# Designing a nanobody against UDP-2,3-diacylglucosamine hydrolase

The target is UDP-2,3-diacylglucosamine hydrolase: MQRFFIADIHLNDNEPVITTGFLAFIEKLPESCELYILGDLFDYWIGDDEYSSLHQKIAGALSDLSRRGINVFFIHGNRDFLIGQHFAEQCQMQILPELSLIDKKSSPLLVLHGDLLCTDDKSYQKFRRKMHNHWLQRLFLMLPMMIRRKIANKLRGESQQYNSRKSEKIMDVNQQAVSTMMQQFQAHTMIHGHTHKPAIHSFKINNIEVKRMVLGAWHDGINFIFQDSQGRFQLYLLSLNINELITTFDQSILNKA

The starting nanobody, numbered sequentially rather than by an antibody scheme: QLQLVETGGGLVKPGGSLRLSCVVSGFPLSSRSMAWVRQAPGKELEWVSSIIVRSEIDYYEDSVKGRFTISTDNAKNTLYLQMSSLKPEDTAVYYCARGSRGPRGGTGTFDHWGQGTQVTVSS

This is the structural model for those sequences.
Amino acid sequence: MQRFFIADIHLNDNEPVITTGFLAFIEKLPESCELYILGDLFDYWIGDDEYSSLHQKIAGALSDLSRRGINVFFIHGNRDFLIGQHFAEQCQMQILPELSLIDKKSSPLLVLHGDLLCTDDKSYQKFRRKMHNHWLQRLFLMLPMMIRRKIANKLRGESQQYNSRKSEKIMDVNQQAVSTMMQQFQAHTMIHGHTHKPAIHSFKINNIEVKRMVLGAWHDGINFIFQDSQGRFQLYLLSLNINELITTFDQSILNKA
Amino acid sequence: QLQLVETGGGLVKPGGSLRLSCVVSGFPLSSRSMAWVRQAPGKELEWVSSIIVRSEIDYYEDSVKGRFTISTDNAKNTLYLQMSSLKPEDTAVYYCARGSRGPRGGTGTFDHWGQGTQVTVSS
């Protein structure tokens, strides 16, 4: 089983180069693989009922993957946590729990968006707890579209102002939170996004070697983690140059010999 | 042609254990997501557990976490639900269901169902 992990694509109308890169990436995926989208596919989401030509274009492209035998899985991010069942069905993708354990009986792999691990950002964690309240989400989705858009624009402005003042203080994961979660799930391998700091981190928990692999943001280039049929992981950090993507897939990923 | 047949229901005392089976025909179990859904008398359908068979991803409704285990035997094309530490609140008809393409259960995203098996937890 070949697997691809992506996150933090942040699709939006103002950056069509990201959309082009995403569609090219989707086109190159091998048949019968799995694609895991670990949140923040879109830069914001205010309901499955919002009309958007971008949303329909992406849903069509993701839906076409099922005809190629490719299974698509989605975990909510902090920007698109309101993606619901209607959009998931349009994409032919399955929404997974925010903490999901893959290959539980063989080589457990823990996947998540990553915002849960940023416990040092206490203001964000308080905000997150509110936004994941199902009753508040239901009430917000009952509002007229114009009101939802106004609220979302206000929240984005406040988030930009907050992040510009405190981004150095961090936004990165708390190492104790990482260790506690990996022990709780008995996982020696973790993949997440959110922090936009792509890397493979190797360290020990109770003398056991573990790995935490972090996905990058797509405004910096096409980023993904590939798991080959032998279960080996590789992080790819490519430019938004489609020729580089094609060459990488043809020479490194689609080579079966 | 496409069939899901549940067995293994019955009467059990509180704290007891029971294993439900769902024998599947007409499609390979490994090609789909599968679920257990239950209905207590006079209540709505309640999603219990799901498994994405190919990826070995299982997940559970909060009230059954740690007590119930979903599993498969792909060679026998059979889905299981191992229930432990049973409570009177677990009394229901349990259905085996095939996931269509939706999220976790409880949202009505299942495209095929078995006839169900009765589980009664009573002293």
């Amino acid at each position: 089983m070949q697997r691809f992990f992506i996150a933090d694509i942040h699709l939006n109308d103002n950056e069509p180069v990201i959309t082009t890169g995403f569609l090219a990436f989707i086109e190159k995926l091998p048949e019968s693989c799995e694609l895991y989208i670990l949140g923040d596919l879109f830069d914001y989401w205010i309901g499955d009922d919002e009309y958007s030509s971008l949303h329909q274009k992406i849903a069509g492209a993701l839906s076409d993957l099922s005809r190629r035998g490719i299974n698509v899985f989605f975990i909510h991010g902090n920007r698109d946590f309101l993606i619901g069942q209607h959009f998931a069905e349009q994409c032919q993708m399955q929404i997974l729990p925010e903490l999901s354990l893959i290959d539980k009986k063989s080589s457990p792999l823990l996947v998540l968006h990553g915002d849960l691990l940023c416990t040092d950002d206490k203001s964000y964690q308080k905000f997150r707890r509110k936004m994941h309240n199902h009753w508040l989400q239901r009430l917000f989705l009952m509002l007229p579209m114009m009101i939802r858009r106004k609220i979302a624009n206000k929240l984005r402005g406040e988030s930009q102002q907050y992040n510009s003042r405190k981004s150095e203080k961090i936004m990165d994961v708390n190492q104790q939170a990482v260790s506690t979660m990996m022990q709780q799930f008995q996982a020696h391998t973790m993949i997440h996004g959110h922090t936009h700091k792509p890397a493979i981190h190797s360290f020990k928990i109770n003398n056991i070697e573990v790995k935490r692999m972090v996905l990058g943001a797509w405004h910096d280039g096409i980023n993904f983690i590939f798991q080959d049929s032998q279960g080996r992981f590789q992080l790819y950090l490519l430019s938004l140059n489609i020729n580089e993507l094609i060459t990488t897939f043809d020479q490194s990923i689609l080579n079966k010999a | 042609q496409l069939q899901l047949v549940e067995t293994g229901g019955g009467l059990v005392k509180p704290g007891g254990s029971l294993r439900l089976s769902c024998v599947v025909s007409g499609f390979p179990l490994s090609s789909r997501s599968m679920a257990w859904v239950r209905q207590a008398p006079g209540k709505e359908l309640e999603w219990v557990s799901s498994i994405i068979v190919r990826s070995e991803i299982d997940y559970y409704e909060d009230s059954v976490k740690g007590r119930f285990t979903i599993s498969t035997d792909n060679a026998k094309n059979t889905l299981y639900l191992q229930m432990s530490s049973l409570k009177p609140e677990d009394t229901a008809v349990y259905y085996c269901a095939r996931g269509s393409r939706g999220p976790r259960g409880g949202t009505g995203t299942f495209d095929h169902w078995g006839q169900g098996t009765q589980v009664t937890v009573s002293s």

All structures and binding effects described here are computed predictions, not laboratory measurements.

## The CDR2 and CDR3 loops

Round 1 combines R54G, P103A and G106P. Binder Arg54, in CDR2, rests against target Met1, while Pro103 and Gly106 in CDR3 have no steady partner. Predicted affinity decreases sharply. The variant cannot be placed reliably on the target, so contacts offer no explanation.

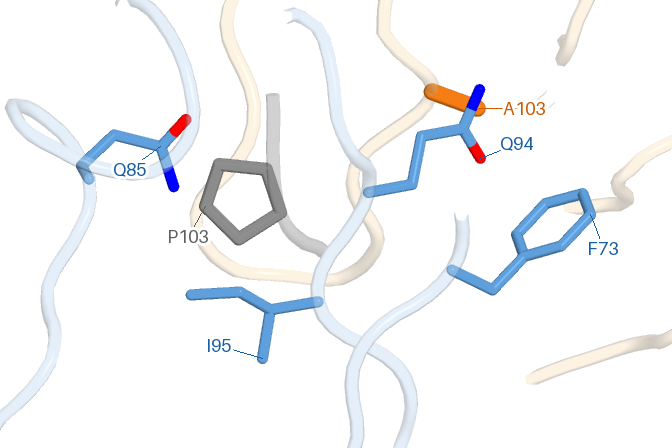
P103A overlaid on the earlier pose, with the old side chain gray, the new one orange, and target Phe73, Gln85, Gln94 and Ile95 blue. Only one of the repeated predictions is pictured each time, with dashes for its possible hydrogen bonds; some don't hold up in repeat predictions, and the text doesn't count them.

Round 2 tries E56R, Y59F and R101I. Binder Glu56 lies against the like-charged target Asp103 and hydrogen-bonds to the Lys105 backbone. Binder Tyr59 meets target Pro97, and Arg101 grazes target Gln92. The variant comes out far behind in the prediction. Its placement is uncertain, and any benefit from removing the charge repulsion appears outweighed.

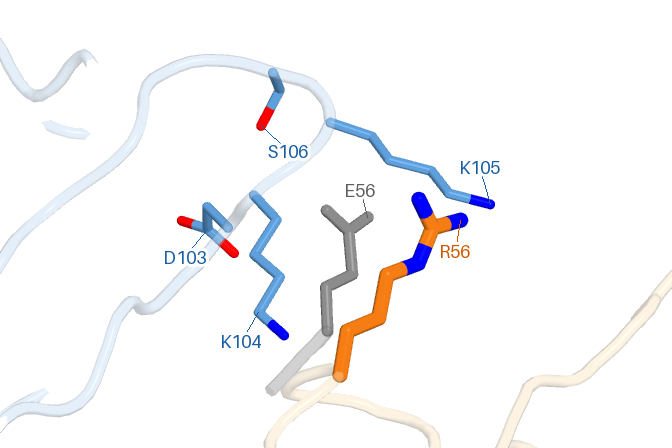
E56R beside target Asp103, Lys104, Lys105 and Ser106.

## CDR1 and target Gln94

Round 3 makes the substitution S33L, where the binder's serine only brushes target Gln94. Predicted affinity increases, and the variant becomes the incumbent, the design on which further substitutions are made. Leu33 packs against Gln94, probably because it reaches farther, and binder Tyr59 gains contact with target Leu96.

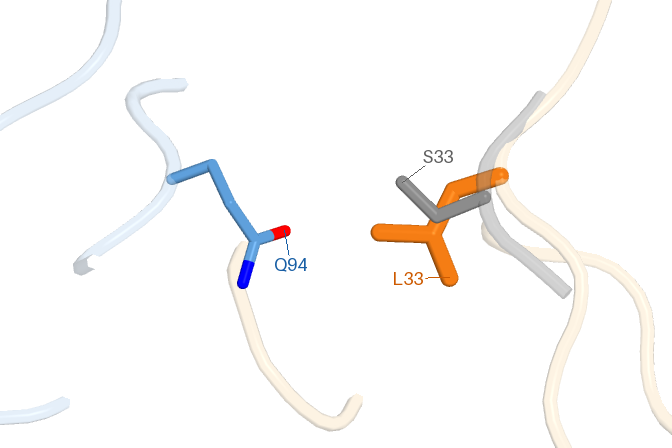
S33L beside target Gln94.

## CDR2 and the target's strands

Round 4 pairs R54S with S55P. Binder Arg54 touches target Met1, while Ser55 hydrogen-bonds to target Glu34 and pairs backbones with Asp103. The result is a much better predicted binder, and both substitutions are kept.

In a shifted pose, Ser54 takes over the bond to Glu34. Pro55 retains the backbone pairing and nestles against target Tyr36, Phe73 and Ile102, while CDR3 gains contacts with the helical target residues Gln85, Ala88 and Glu89. Proline's nonpolar ring plausibly suits the aromatic patch, although neither substitution is tested alone.

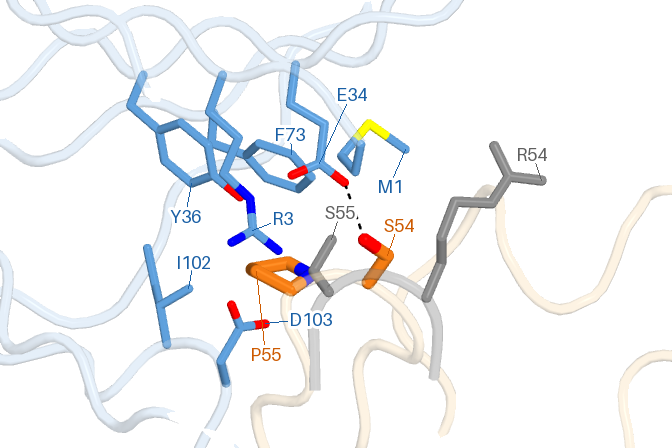
S55P and R54S among target Met1, Glu34, Tyr36, Phe73, Ile102 and Asp103.

## CDR3 along the target's helix and adjoining loop

Round 5 introduces G102A at a binder glycine that skims target Gln85, Ala88, Gln94 and Ile95. It is predicted to be strongly deleterious. Ala102 contacts target Gly84, Gln85 and Ile95, but binder Leu33 and Ile57 lose their packing on target Gln94 and Ile102. The added methyl may win local contact at the expense of fit elsewhere.

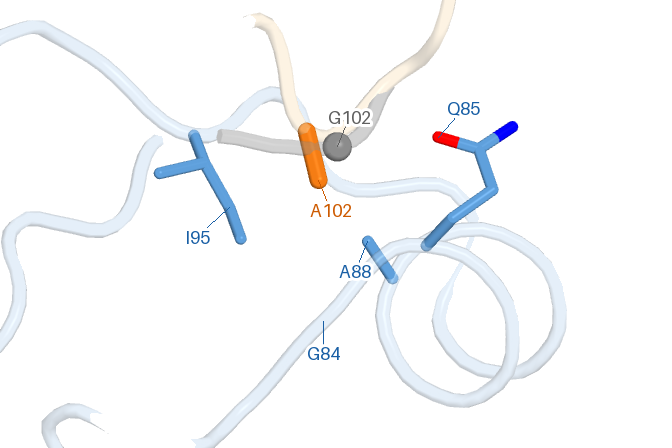
G102A near target Gly84, Gln85, Ala88 and Ile95.

Round 6 tests R101K. Binder Arg101 lies along target Ala88, Glu89, Gln92 and Met93, forms a salt bridge with Glu89 and pairs backbones with Ile95. Predicted affinity falls steeply, and no dependable pose emerges. Since lysine keeps the charge, arginine's length and flat guanidinium group probably matter.

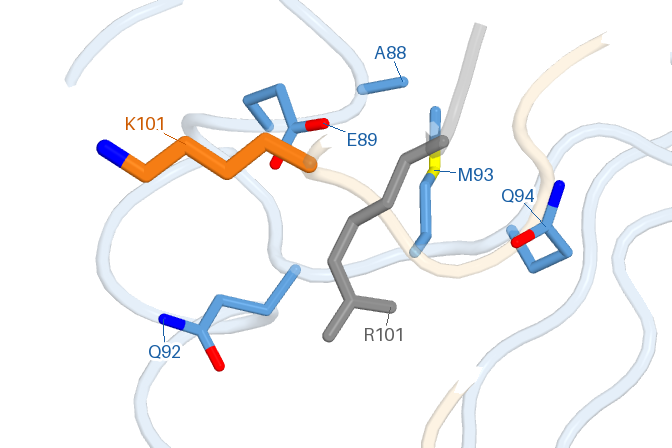
R101K overlaid on the earlier pose, near target Ala88, Glu89, Gln92 and Met93.

Round 7 joins L33S and P103A. Binder Leu33 contacts target Gln94, and Pro103 now sits against target His76, Gly84 and Ile95. This is a far poorer predicted binder, with no well-defined complex. Lost packing at either site could be responsible.

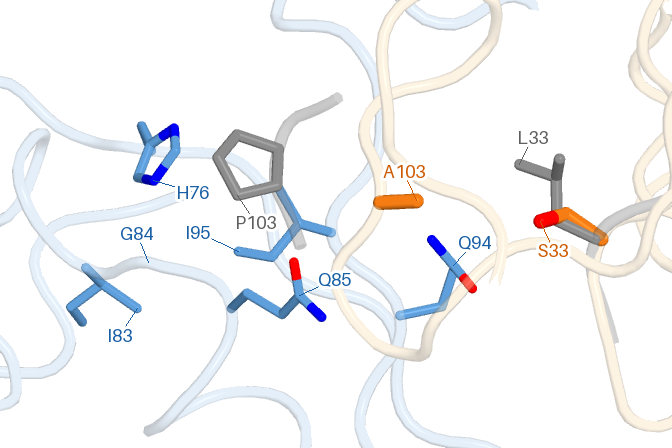
P103A and L33S overlaid on the earlier pose, near target His76, Gly84, Gln94 and Ile95.

## CDR2 and CDR3 across the site

Round 8 brings together S54G, G102A and P103Q. Binder Ser54 bonds to target Glu34, Gly102 skims the helix and loop, and Pro103 meets target His76, Gly84 and Ile95. The prediction puts the variant far behind. The pose moves, Gly54 and Ala102 make only glancing contacts, and Gln103 rests on target Gln85. Given round 5, Ala102 is a likely contributor.

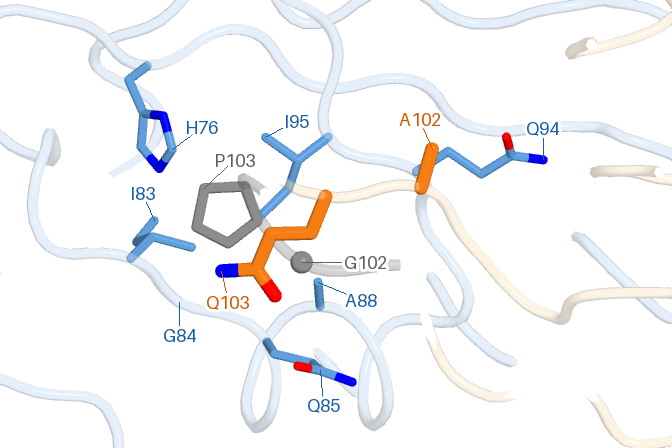
P103Q and G102A near target His76, Gly84, Gln85, Gln94 and Ile95.

Round 9 combines S54G, P103Q and T109D. Binder Ser54 and Pro103 start with those same partners, and Thr109 grazes target Gln85. The set is predicted to be beneficial, and all three enter the incumbent.

The backbones of Gly54 and Gln103 hydrogen-bond to target Arg3 and Gln94, respectively, while Asp109 has no steady partner. CDR1 gains contacts with target Asn71, although Leu33 loses its packing. The contrast with round 8 again casts suspicion on Ala102, but Asp109 could also help indirectly.

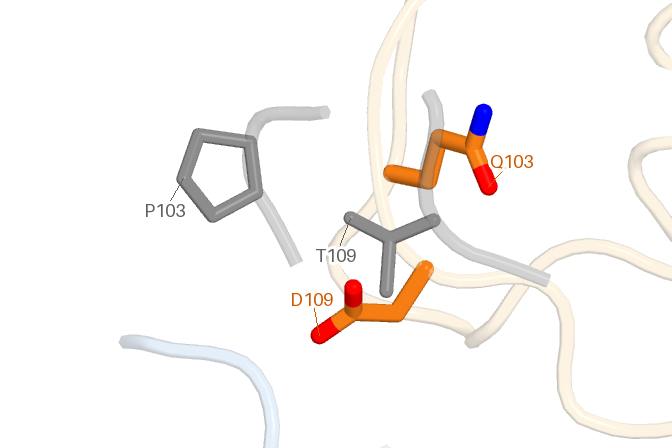
P103Q and T109D, with the old binder overlaid on the new pose and no target residue close enough to draw.

## CDR1 and target Asn71

Round 10 applies S30D and R32I. Binder Ser30 hydrogen-bonds to target Asn71, and Arg32 lightly touches target Glu89 and Gln94. A large decrease in predicted affinity follows. Neither new residue holds a contact, so losing these polar interactions is a plausible cause.

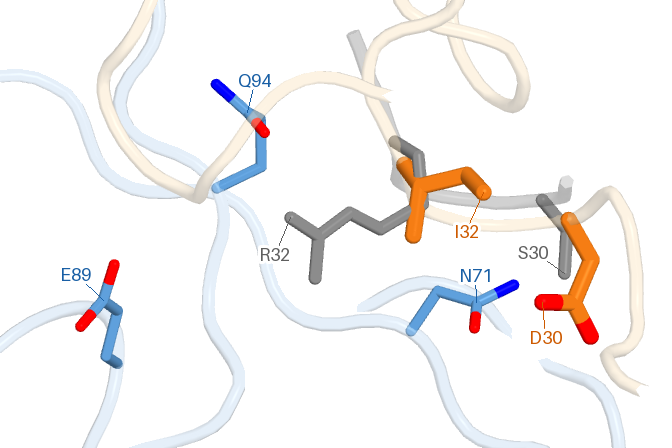
S30D and R32I with target Asn71, Glu89 and Gln94.

Round 11 makes S31R, E56K and S100K. Binder Ser31 rests on target Asn71 and Phe73, Glu56 brushes target Asp103, and binder Ser100 hydrogen-bonds to target Gln85. The combination is predicted to be roughly neutral, and the incumbent stays. Arg31 bonds to target Asn71 and the Ser66 backbone, Lys56 remains peripheral, and Lys100 touches Gln85 without the hydrogen bond. Gains and losses may cancel.

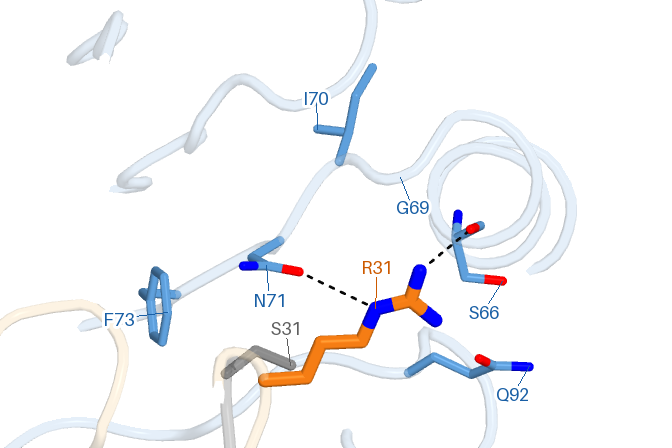
S31R near target Ser66, Asn71 and Phe73.

## CDR2 at the aromatic patch

Round 12 couples I52V with P55E. Binder Ile52 contacts target Leu96, and Pro55 sits against target Tyr36, Phe73 and Ile102. The pair is predicted to be highly deleterious, and no reliable pose is found. A carboxylate would probably suit this nonpolar patch poorly, though the shorter valine may contribute.

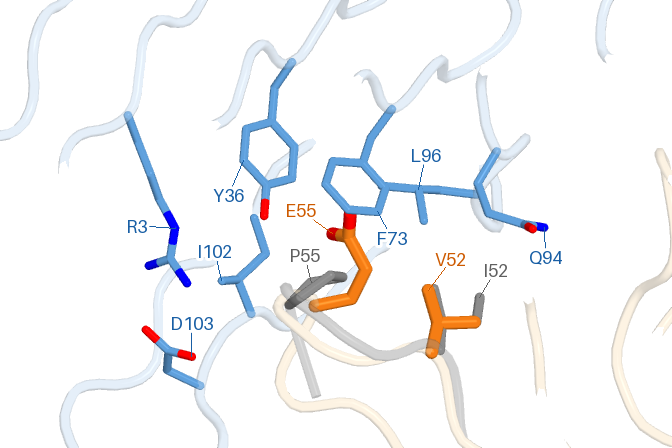
P55E and I52V overlaid on the earlier pose, near target Tyr36, Phe73, Leu96 and Ile102.

Round 13 tries P55F and G102Q. Binder Pro55 occupies the same patch, and Gly102 skims target Gln85 and Ile95. Predicted affinity drops greatly, leaving the placement unresolved. Both replacements are bulkier, so crowding at either site is possible.

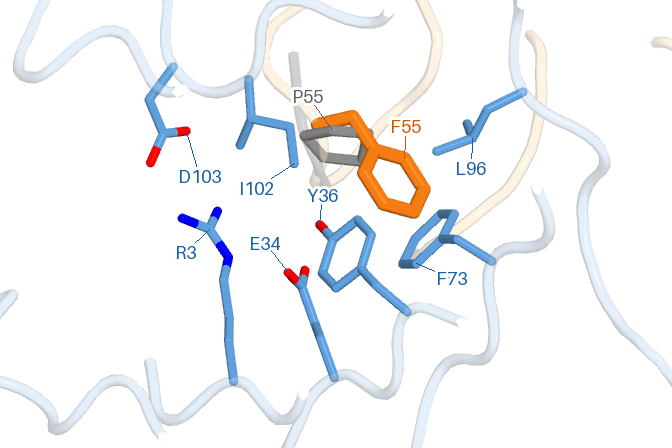
P55F overlaid on the earlier pose, near target Tyr36, Phe73 and Ile102.

## CDR3 around target Glu89

Round 14 introduces R101P and G106P. Binder Arg101 spans target Ala88, Glu89, Gln92 and Met93, and its backbone bonds to Glu89, Gln94 and Ile95. Binder Gly106 has no steady partner. The variant comes out behind in the prediction. Pro101 keeps only the packing against Glu89, and Pro106 finds no lasting contact. Proline lacks both arginine's reach and a backbone NH, which may explain the loss.

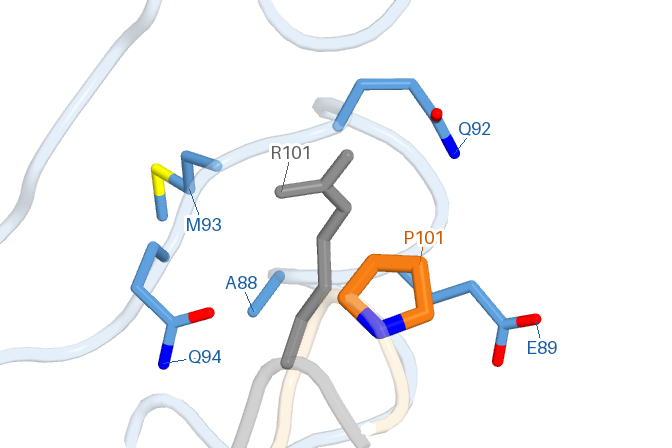
R101P beside target Ala88, Glu89, Gln92, Met93 and Gln94.

## The strands bearing target Asn71 and Arg3

Round 15 pairs S30R with S31R. Both binder serines contact target Asn71, and Ser31 also meets target Phe73. The variant is a much poorer predicted binder. Arg30 merely grazes target Met1 and Asn71, while Arg31 repeats its round 11 contacts. As in round 10, losing the Ser30 hydrogen bond is a likely factor.

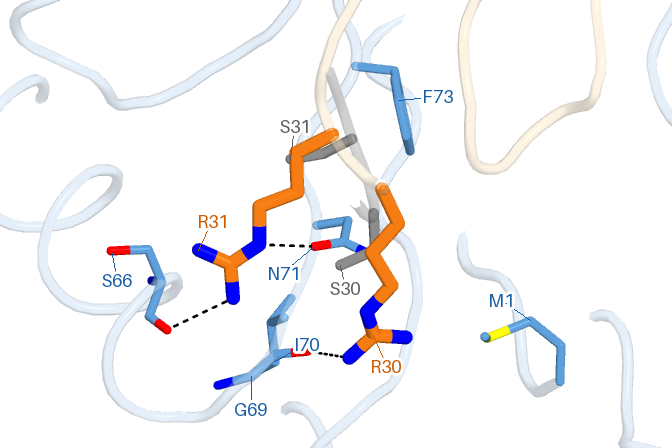
S31R and S30R near target Met1, Ser66, Asn71 and Phe73.

Round 16 tests G54A, where the binder's glycine backbone hydrogen-bonds to target Arg3. Predicted affinity decreases substantially. Ala54 loses that bond and only brushes target Glu34 and Phe73. The bonds from binder Pro55 to target Asp103 and from binder Ser30 to target Asn71 also disappear. Serine was accommodated here earlier, so size alone seems insufficient as a reason: alanine may disturb the loop without offering a compensating hydroxyl.

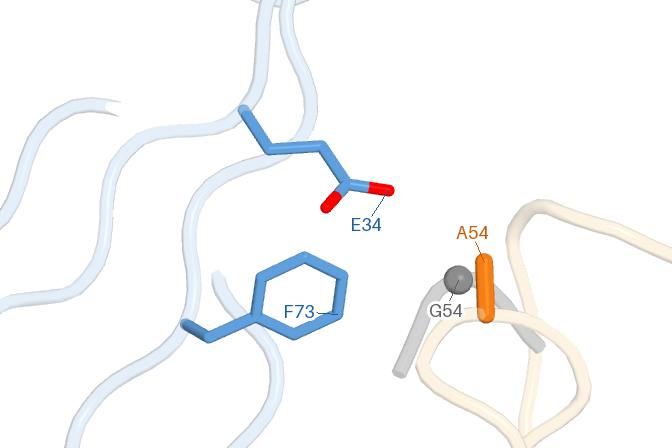
G54A beside target Glu34 and Phe73.

## The whole interface

The best design comes from round 9 and carries S33L, R54G, S55P, P103Q and T109D relative to the start. It is a far better predicted binder than the starting nanobody, with a confidently modelled interface.

Its sequence is: QLQLVETGGGLVKPGGSLRLSCVVSGFPLSSRLMAWVRQAPGKELEWVSSIIVGPEIDYYEDSVKGRFTISTDNAKNTLYLQMSSLKPEDTAVYYCARGSRGQRGGTGDFDHWGQGTQVTVSS

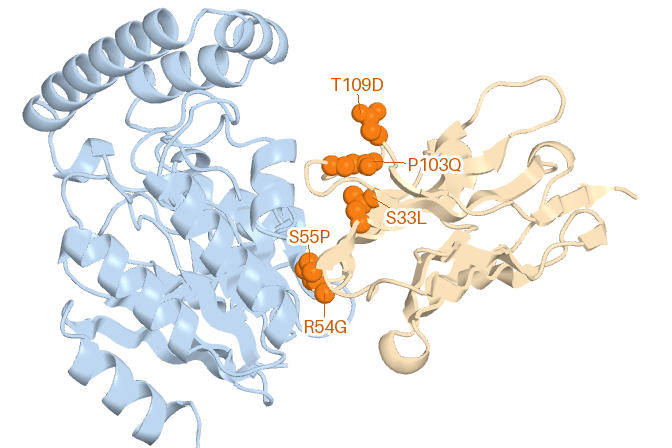
The final complex, with the target pale blue, the binder pale orange and side chains that differ from the start as orange spheres.

In CDR2, the predictions favor a compact, nonpolar proline at 55 against target Tyr36, Phe73 and Ile102, preceded by a glycine whose backbone reaches target Arg3. In CDR3, they favor arginine at 101, stretched across the target's helix and loop, followed by glycine at 102. Small polar side chains complete the modelled interface, with binder Ser30 bonding to target Asn71 and binder Ser100 to target Gln85. Leucine at 33 is predicted to help when introduced, although its packing later fades.

The predictions most clearly disfavor lysine at 101 and alanine in place of Gly54 or Gly102, each tested alone. Combined substitutions also argue, less directly, against charge or bulk at 55, charge at 30 and proline at 101. Overall, they favor close fit and backbone hydrogen bonds over larger or more highly charged side chains.